How does a small protein grip a helix on which greasy side chains sit among an aspartate and histidines, with arginines on the neighbouring strands? Burying hydrocarbon is favourable, but a polar group that gives up its water needs a new partner. This is the problem that a bacterial PemK/MazF family toxin, from a type II toxin-antitoxin system, poses for a nanobody.

The target: MYNEIFWAYVNFTNRSDGKRRPVLVIRQTETNYVVYRITTKYDNKSDWIKNKYLKISDWKQAGLQRLYWIDTIRPYNLPIVSTSLNYIGRLSDHDLHELMLIITKQS

The starting nanobody: EVQLVESGGGLVQPGRSLTLSCAASGSISNSDFMGWYRQAPGKQRELVAAIVRSSTHYADSVKGRFTISRDNAKNSIYLQMNSLRPEDTALYYCARASGSDLLEIYWGQGTQVTVSS

Modelled complex:
């Protein structure tokens, strides 16, 4: 599950057309998935924000249908009891190395 | 808590070689991100070499001169540094991130490498 990409569905009342997002799962607590959001919205961000986004260069290998970025500004908690995860794929070794470069600069 | 202990640093002449070692107190796995970083005085810490799964990565400044390796049976990674230059002078750190928690990063205390004639 870790370093893997999922469609995340948050549904409090029913399964219907709740907005889904691709996420990278980085940790699981007793009650939450801890994730980075994955997005196509990059070009209009400030340079400071862009410096915190990782381009998923090997998006086909990761199982994505297009170019996405990982938003590393902060992780988000998704409640396990109300979140459905559908597997997409996993990061390539190259993209995982690049992700860790960003994370270790922040530590 | 995992502890990382670096060794093998020292003072060497330009053109010589050193091997750095990093021993982990617990088991390491191929899914862990492990790497060597270095920091010279007044500079930012930079990645030197990293290994995860079956792949290695090197900074452009060390490609062809440095080689990272992993021995899971010894819970260790190594950095073979050949053709050392004065610019390689730095405090070298071992780092580990668990494959199950990329935000939990462990650092060693560092081993000094000084390249000087």
């Amino acid at each position: 599950m870790y370093n893997e990409i999922f469609w995340a569905y948050v549904n409090f009342t029913n399964r219907s057309d709740g907005k889904r997002r691709p996420v990278l799962v980085i940790r699981q607590t007793e009650t939450n998935y801890v994730v980075y959001r994955i997005t196509t919205k990059y070009d209009n961000k400030s340079d400071w924000i862009k410096n915190k986004y990782l381009k998923i260069s090997d998006w086909k290998q990761a199982g994505l249908q297009r170019l996405y970025w990982i938003d590393t500004i902060r992780p988000y908690n998704l409640p396990i009891v109300s979140t459905s995860l559908n597997y997409i794929g996993r990061l390539s070794d190259h993209d995982l190395h690049e992700l860790m470069l960003i994370i270790t600069k922040q530590s | 808590e995992v502890q990382l202990v670096e060794s093998g640093g020292g003072l060497v002449q330009p053109g010589r070689s050193l091997t750095l070692s990093c021993a982990a107190s617990g088991s390491i796995s191929n899914s862990d991100f492990m790497g060597w970083y270095r920091q010279a005085p007044g500079k930012q810490r930079e990645l030197v070499a990293a290994i995860v799964r079956s792949s290695t990565h090197y900074a452009d400044s060390v490609k062809g001169r440095f080689t990272i390796s992993r021995d899971n049976a010894k819970n260790s990674i190594y950095l073979q540094m050949n053709s050392l230059r004065p610019e390689d002078t730095a405090l070298y750190y071992c780092a580990r991130a668990s494959g199950s928690d990329l935000l939990e990063i462990y650092w060693g205390q560092g081993t000094q490498v000084t390249v000087s004639s």

Every structure and outcome here comes from computed predictions, not from measurements of binding. Residues are numbered sequentially along each chain, without an antibody scheme.

At the start, the binder's CDR1, CDR2 and framework lie along the target helix running from D93 to T104, while CDR3 also reaches target Y2, N3, I26, R27 and P75. Each variant is built on and compared with the template, meaning the best design so far.

Problem: Could R53->H + I105->Q give the binder a tighter hold on the target?

Solution: No, the predicted hold is far looser. In the template, R53 of CDR2 forms a salt bridge with target D93 and a hydrogen bond to the backbone of target L91, while I105 of CDR3 rests against target T104. Histidine is shorter than arginine and mostly neutral, and glutamine makes a greasy position polar. The variant has no reliable docked structure, and either mutation could be responsible.

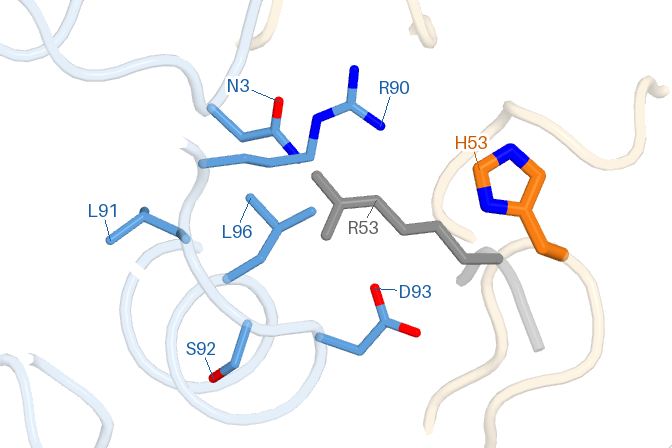
R53->H, with the old side chain in gray, the new one in orange, and target residues including R90, L91 and D93 in blue. These views use one predicted model apiece and draw its polar contacts as dashes; only those that persist from model to model count as bonds in the text.

Problem: Does M34->V + S100->R leave affinity intact?

Solution: Predicted affinity actually increases, and this variant becomes the template. Position 34 in CDR1 has no lasting target contact with either residue, and position 100 in CDR3 touches target Y2 with both. Arginine might suit that aromatic ring through a cation-pi interaction, but the mutations share the credit. Elsewhere, binder S55 gains a hydrogen bond to target D93, and binder F33 loses touch with target H97.

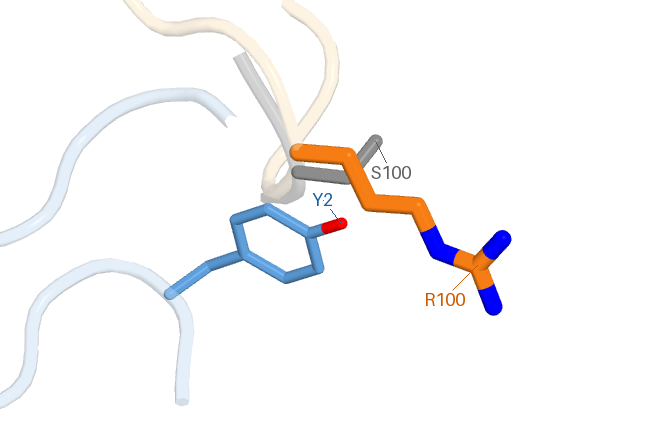
S100->R beside target Y2.

Problem: Is R53->F a gain-of-affinity mutation?

Solution: No, it sharply reduces predicted affinity. Besides making its polar bonds, the template's arginine lies against target R90, D93 and L96. Phenylalanine removes a possible repulsion from R90, but its ring offers neither the salt bridge nor the hydrogen bond. That probably explains why no convincing complex emerges.

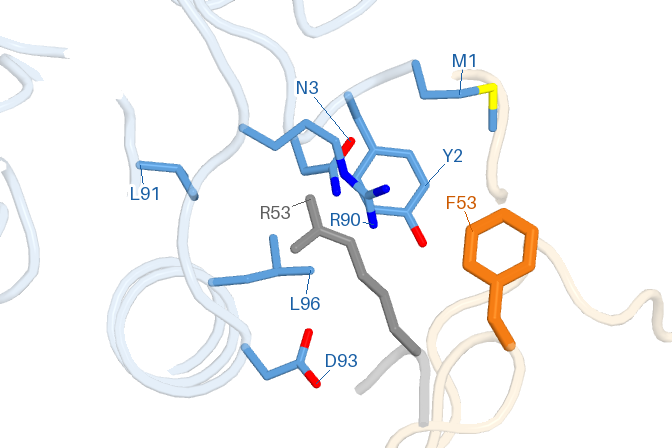
R53->F among target R90, L91, D93 and L96.

Problem: Does R53->A + H57->D do anything to binding at all?

Solution: Yes, it greatly weakens modelled binding. Alanine cannot reach the arginine's partners, and in CDR2 an aspartate replaces the histidine that leaned on target H97. The loop becomes more negative near target D93, which may repel it, although the variant's placement is too uncertain to tell.

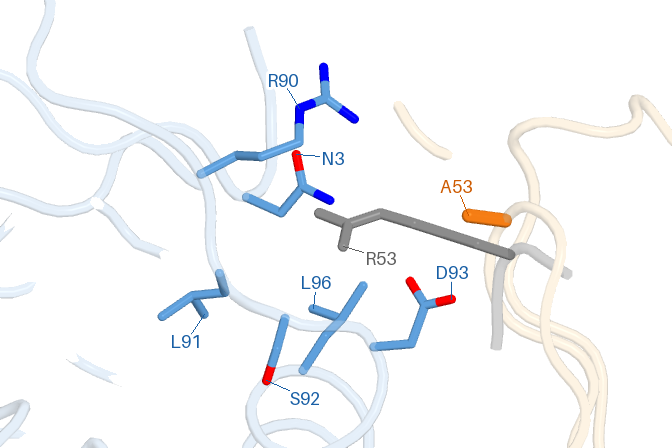
R53->A with target R90, L91, D93 and L96.

Problem: Does H57->V + D101->Y help or hurt?

Solution: It hurts predicted binding badly. Valine takes away the binder's ring next to target H97, and tyrosine removes the charge that pairs D101 of CDR3 with target R27. Losing that salt bridge is a plausible cost, but with paired mutations and no dependable structure we cannot assign the blame.

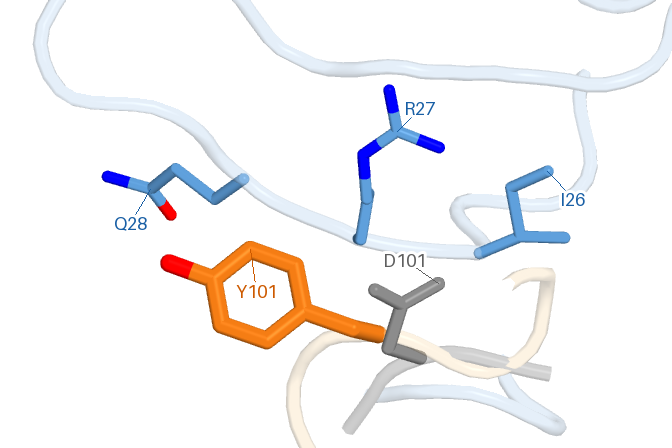
D101->Y near target I26, R27 and Q28.

Problem: Up, down, or flat: where does binding go after R53->Y?

Solution: Far down, in the prediction. Tyrosine can donate a hydrogen bond, yet the binder finds no well-defined position. A hydroxyl on a rigid, neutral ring seems a poor substitute for a flexible cation that reaches both target D93 and the L91 backbone.

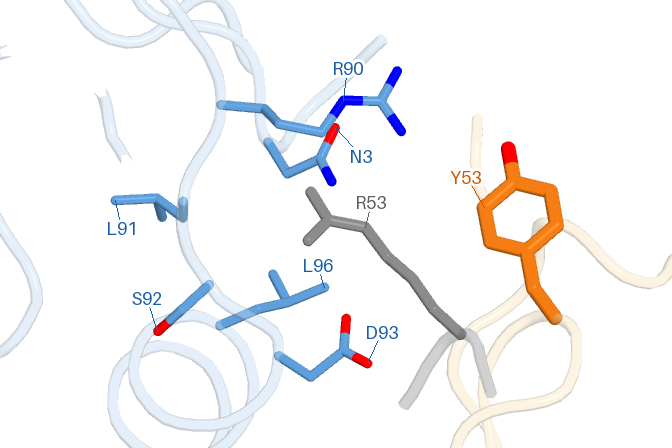
R53->Y alongside target R90, L91, S92 and D93.

Problem: Could L103->Y tighten the binder's hold?

Solution: No, the computed hold is much looser. In the template, L103 of CDR3 nestles against target I26, P75 and I103, all nonpolar. Tyrosine may be too bulky or too polar for this patch, though its own contacts cannot be placed with confidence.

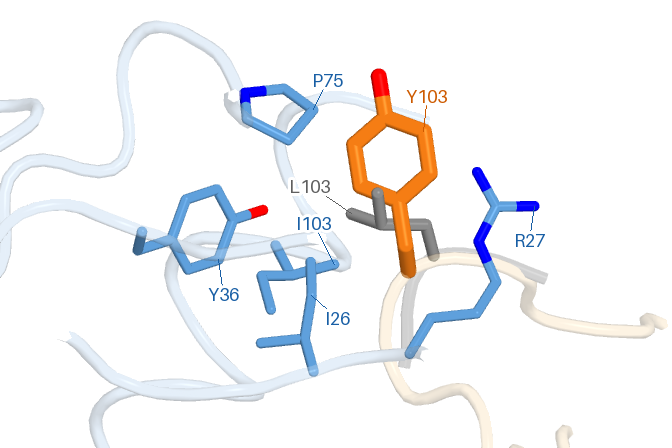
L103->Y with target I26, Y36, P75 and I103.

Problem: Does affinity stay as it is after F33->I + T56->S?

Solution: No, predicted affinity rises, and both mutations join the template. In CDR1, F33 touches only target M100, whereas isoleucine reaches L96 as well, suggesting that a branched chain fits this greasy helix face better. Position 56 in CDR2 makes no steady contact before or after, but an indirect contribution remains possible. CDR3 also adjusts: binder L102 picks up target L99, binder L103 leaves target P75, and binder I105 leaves target I103 and T104.

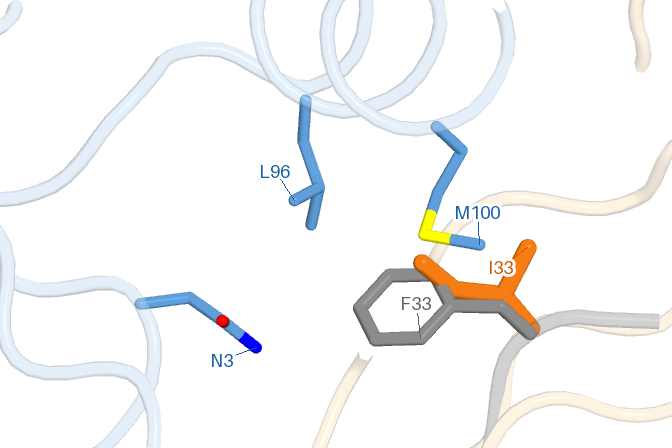
F33->I next to target N3, L96 and M100.

Problem: Does H57->Y count as a gain-of-affinity mutation?

Solution: Yes, modelled affinity improves, and Y57 is carried forward. Histidine meets only target H97, while tyrosine lies along D93, H94 and H97 and hydrogen-bonds to the H94 backbone. Its longer reach and hydroxyl appear to suit this polar end of the helix. Meanwhile, binder L103 gains contact with target I103, and framework Y37 no longer rests on target T104.

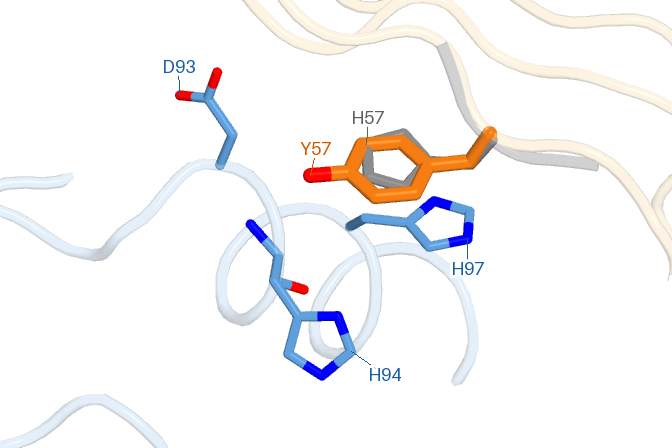
H57->Y with target D93, H94 and H97.

Problem: Does V34->M + R100->S have any effect on binding?

Solution: Yes, predicted binding weakens severely. Restoring these starting residues removes the arginine beside target Y2 and changes position 34, which has no steady contact in the template. No trustworthy complex results, so the template apparently still depends on V34, R100 or both.

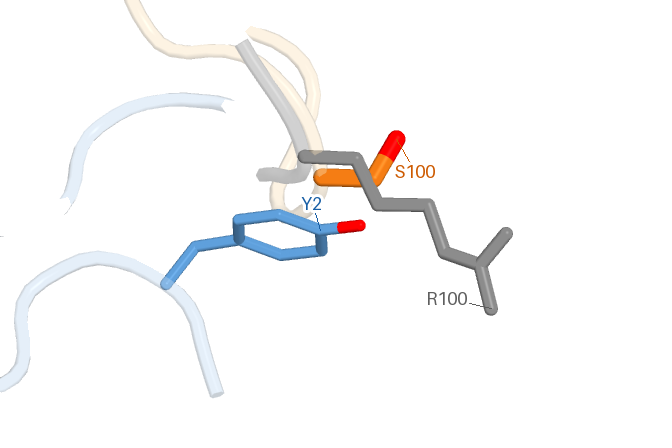
R100->S beside target Y2.

Problem: Is V52->Q + Y57->D a help or a hindrance?

Solution: A large hindrance to predicted binding. V52 of CDR2 sits against target D93, L96 and H97, and glutamine brings a longer, polar chain to that spot. Aspartate gives up the tyrosine's ring and hydroxyl and could put negative charge near target D93. Either might do the damage, and the binding geometry is left unresolved.

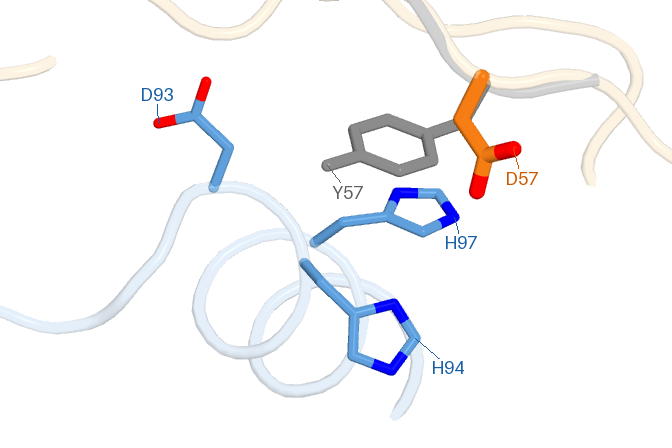
Y57->D, laid onto the template's pose, with target D93, H94 and H97.

Problem: After R100->F, is binding up, down, or flat?

Solution: Computed binding is down by a wide margin. Both side chains touch target Y2, so the contacts do not explain the drop. Because binder V34 stays put, we do learn that position 100 matters in its own right, perhaps through arginine's charge or flexibility.

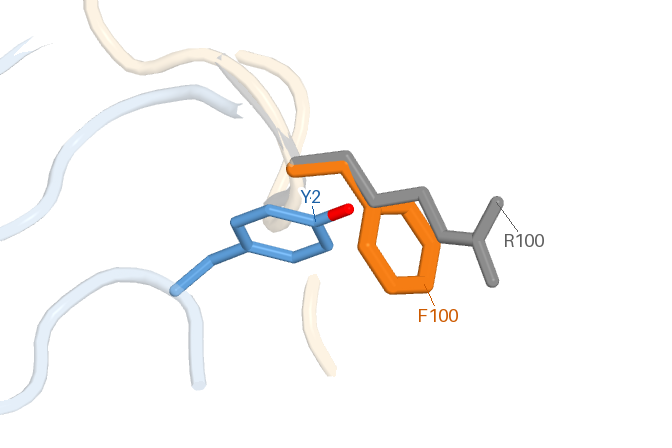
R100->F next to target Y2.

Problem: Could R53->F give a tighter hold now that the template carries I33, S56 and Y57?

Solution: No, a far looser hold is predicted again. The template's arginine still bonds to target D93 and the L91 backbone, and with phenylalanine the binder has no clear seat. The gains elsewhere do not seem to make those bonds dispensable.

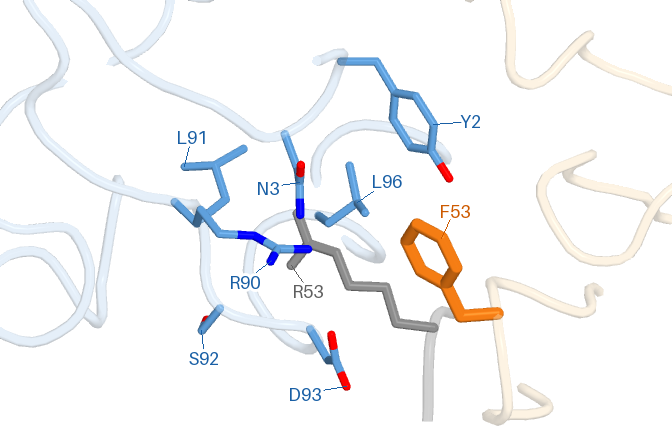
R53->F near target R90, L91, S92, D93 and L96.

Problem: Is affinity left unchanged by G99->V + L103->V?

Solution: No, predicted affinity drops steeply. G99 of CDR3 only grazes target Y2 and N3, but glycine permits backbone shapes that valine resists. At binder position 103, the shorter valine may fall short of target I26 and I103. Without a credible docked model, both explanations remain guesses.

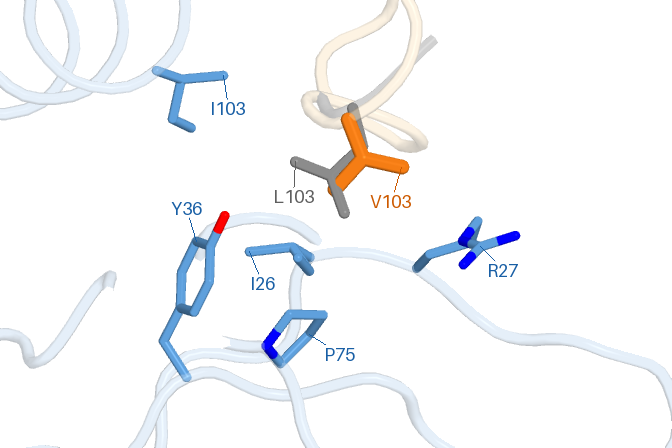
L103->V among target I26, Y36, P75 and I103.

Problem: Does Y57->R + L103->M bring a gain in affinity?

Solution: No, expected affinity is much reduced. Binder R57 hydrogen-bonds to target H97 and forms a salt bridge with E98, but abandons the tyrosine's contacts with D93 and H94. Binder M103 keeps target I103 and loses I26. Framework L47 also parts from target L101, and binder S54 loses its hydrogen bond to target D93. A new salt bridge need not repay what is surrendered around it.

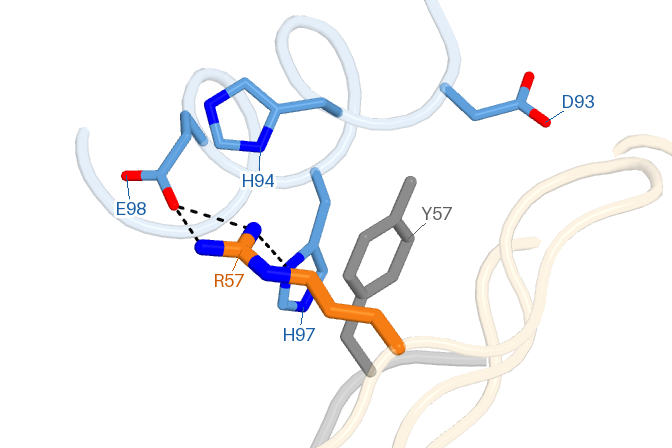
Y57->R with target D93, H94, H97 and E98.

Problem: Does I33->V do anything to binding?

Solution: Yes, it weakens predicted binding a great deal. Valine, just one carbon smaller, keeps target M100 but no longer reaches L96. Binder L47 gains contact with target H97, and binder Y57 gains a hydrogen bond to the target's D93 backbone, yet these do not compensate. This lone mutation supports the idea that filling the space beside target L96 matters.

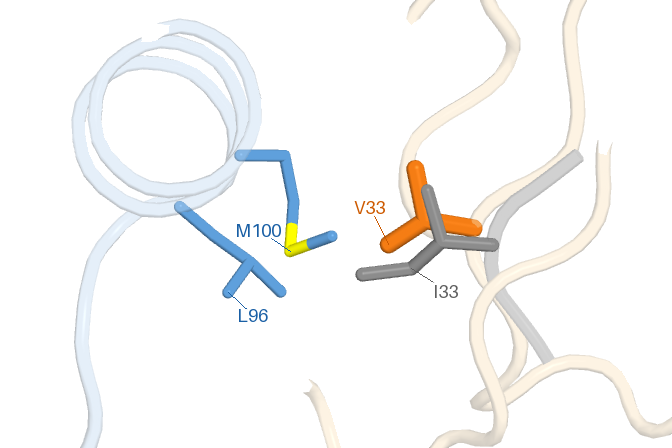
I33->V beside target L96 and M100.

Problem: Does S55->I + G99->Y help or hurt?

Solution: It hurts modelled binding heavily. In CDR2, isoleucine still touches target D93 but cannot keep serine's hydrogen bond, and binder S54 loses its bond to D93 too. Binder Y99 now leans on target Y2 and bonds through its backbone to N3, while framework Y37 regains target T104. Depriving a carboxylate of its partners may outweigh these additions, though losing glycine could also be costly.

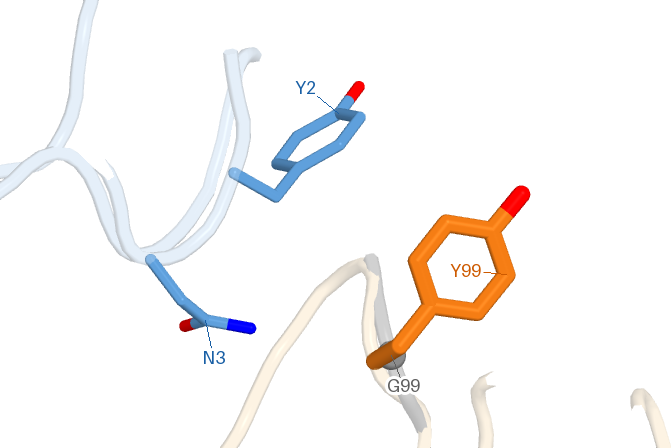
G99->Y near target Y2 and N3.

Problem: Up, down, or flat: binding after I33->Y + V52->Y?

Solution: A long way down, as predicted by the computation. Binder Y33 keeps target M100 and hydrogen-bonds to H97, but loses L96. Binder Y52 keeps target L96 and hydrogen-bonds to N3, but leaves D93 and H97. Target D93 also loses its snug contact with binder R53 and its bond to S54, and binder L102 slips off target I103. The added rings plausibly crowd their neighbours out of place.

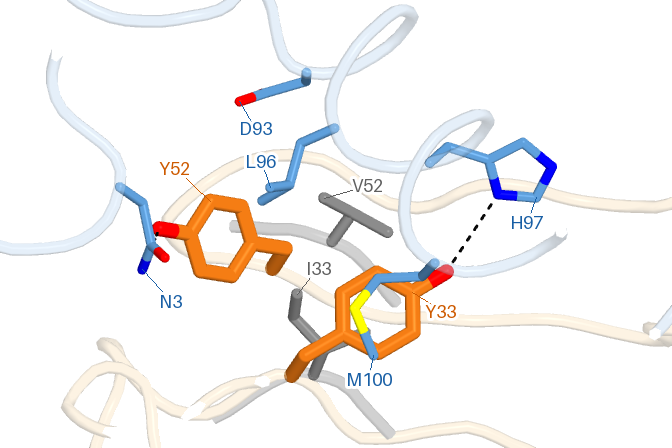
I33->Y + V52->Y with target N3, D93, L96, H97 and M100.

The best design overall carries F33->I + M34->V + T56->S + H57->Y + S100->R. Its predicted binding is far better than that of the starting nanobody, and its interface is modelled with moderate confidence.

Its sequence: EVQLVESGGGLVQPGRSLTLSCAASGSISNSDIVGWYRQAPGKQRELVAAIVRSSSYYADSVKGRFTISRDNAKNSIYLQMNSLRPEDTALYYCARASGRDLLEIYWGQGTQVTVSS

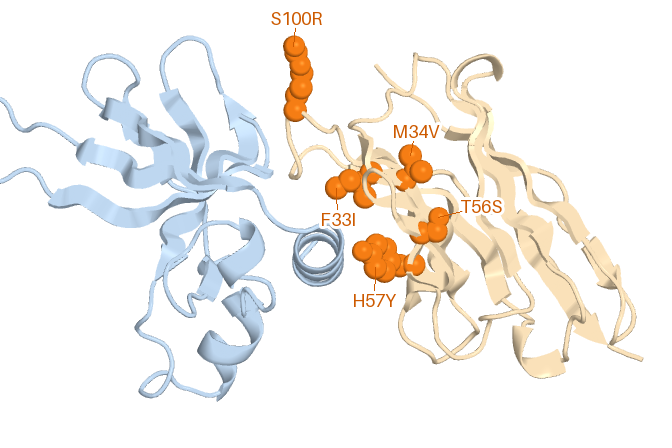
The whole final complex, with the target in pale blue, the binder in pale orange, and side chains that differ from the start as orange spheres.

So what does this target want? At the polar end of its helix, the predictions favor surrounding target D93 with partners: arginine at binder position 53 for the salt bridge, and serines at 54 and 55 for hydrogen bonds. They prefer tyrosine at binder position 57, lying along target H94 and H97.

On the greasy surface, they favor aliphatic side chains of closely matched size. Binder I33 spans target L96 and M100, binder L103 meets target I26 and I103, and binder V52 and L102 add further packing. At the edge, the favored design keeps binder D101 paired with target R27 and binder R100 against target Y2.

The predictions argue against aromatic replacements at binder positions 53, 100 and 103, and against shortening I33. With less certainty, because those mutations come in pairs, they also disfavor a charged residue at 57, a larger polar one at 52, and the loss of G99 or D101. Above all, they give little reward for new polar bonds when the packing on target L96 or the network around target D93 suffers.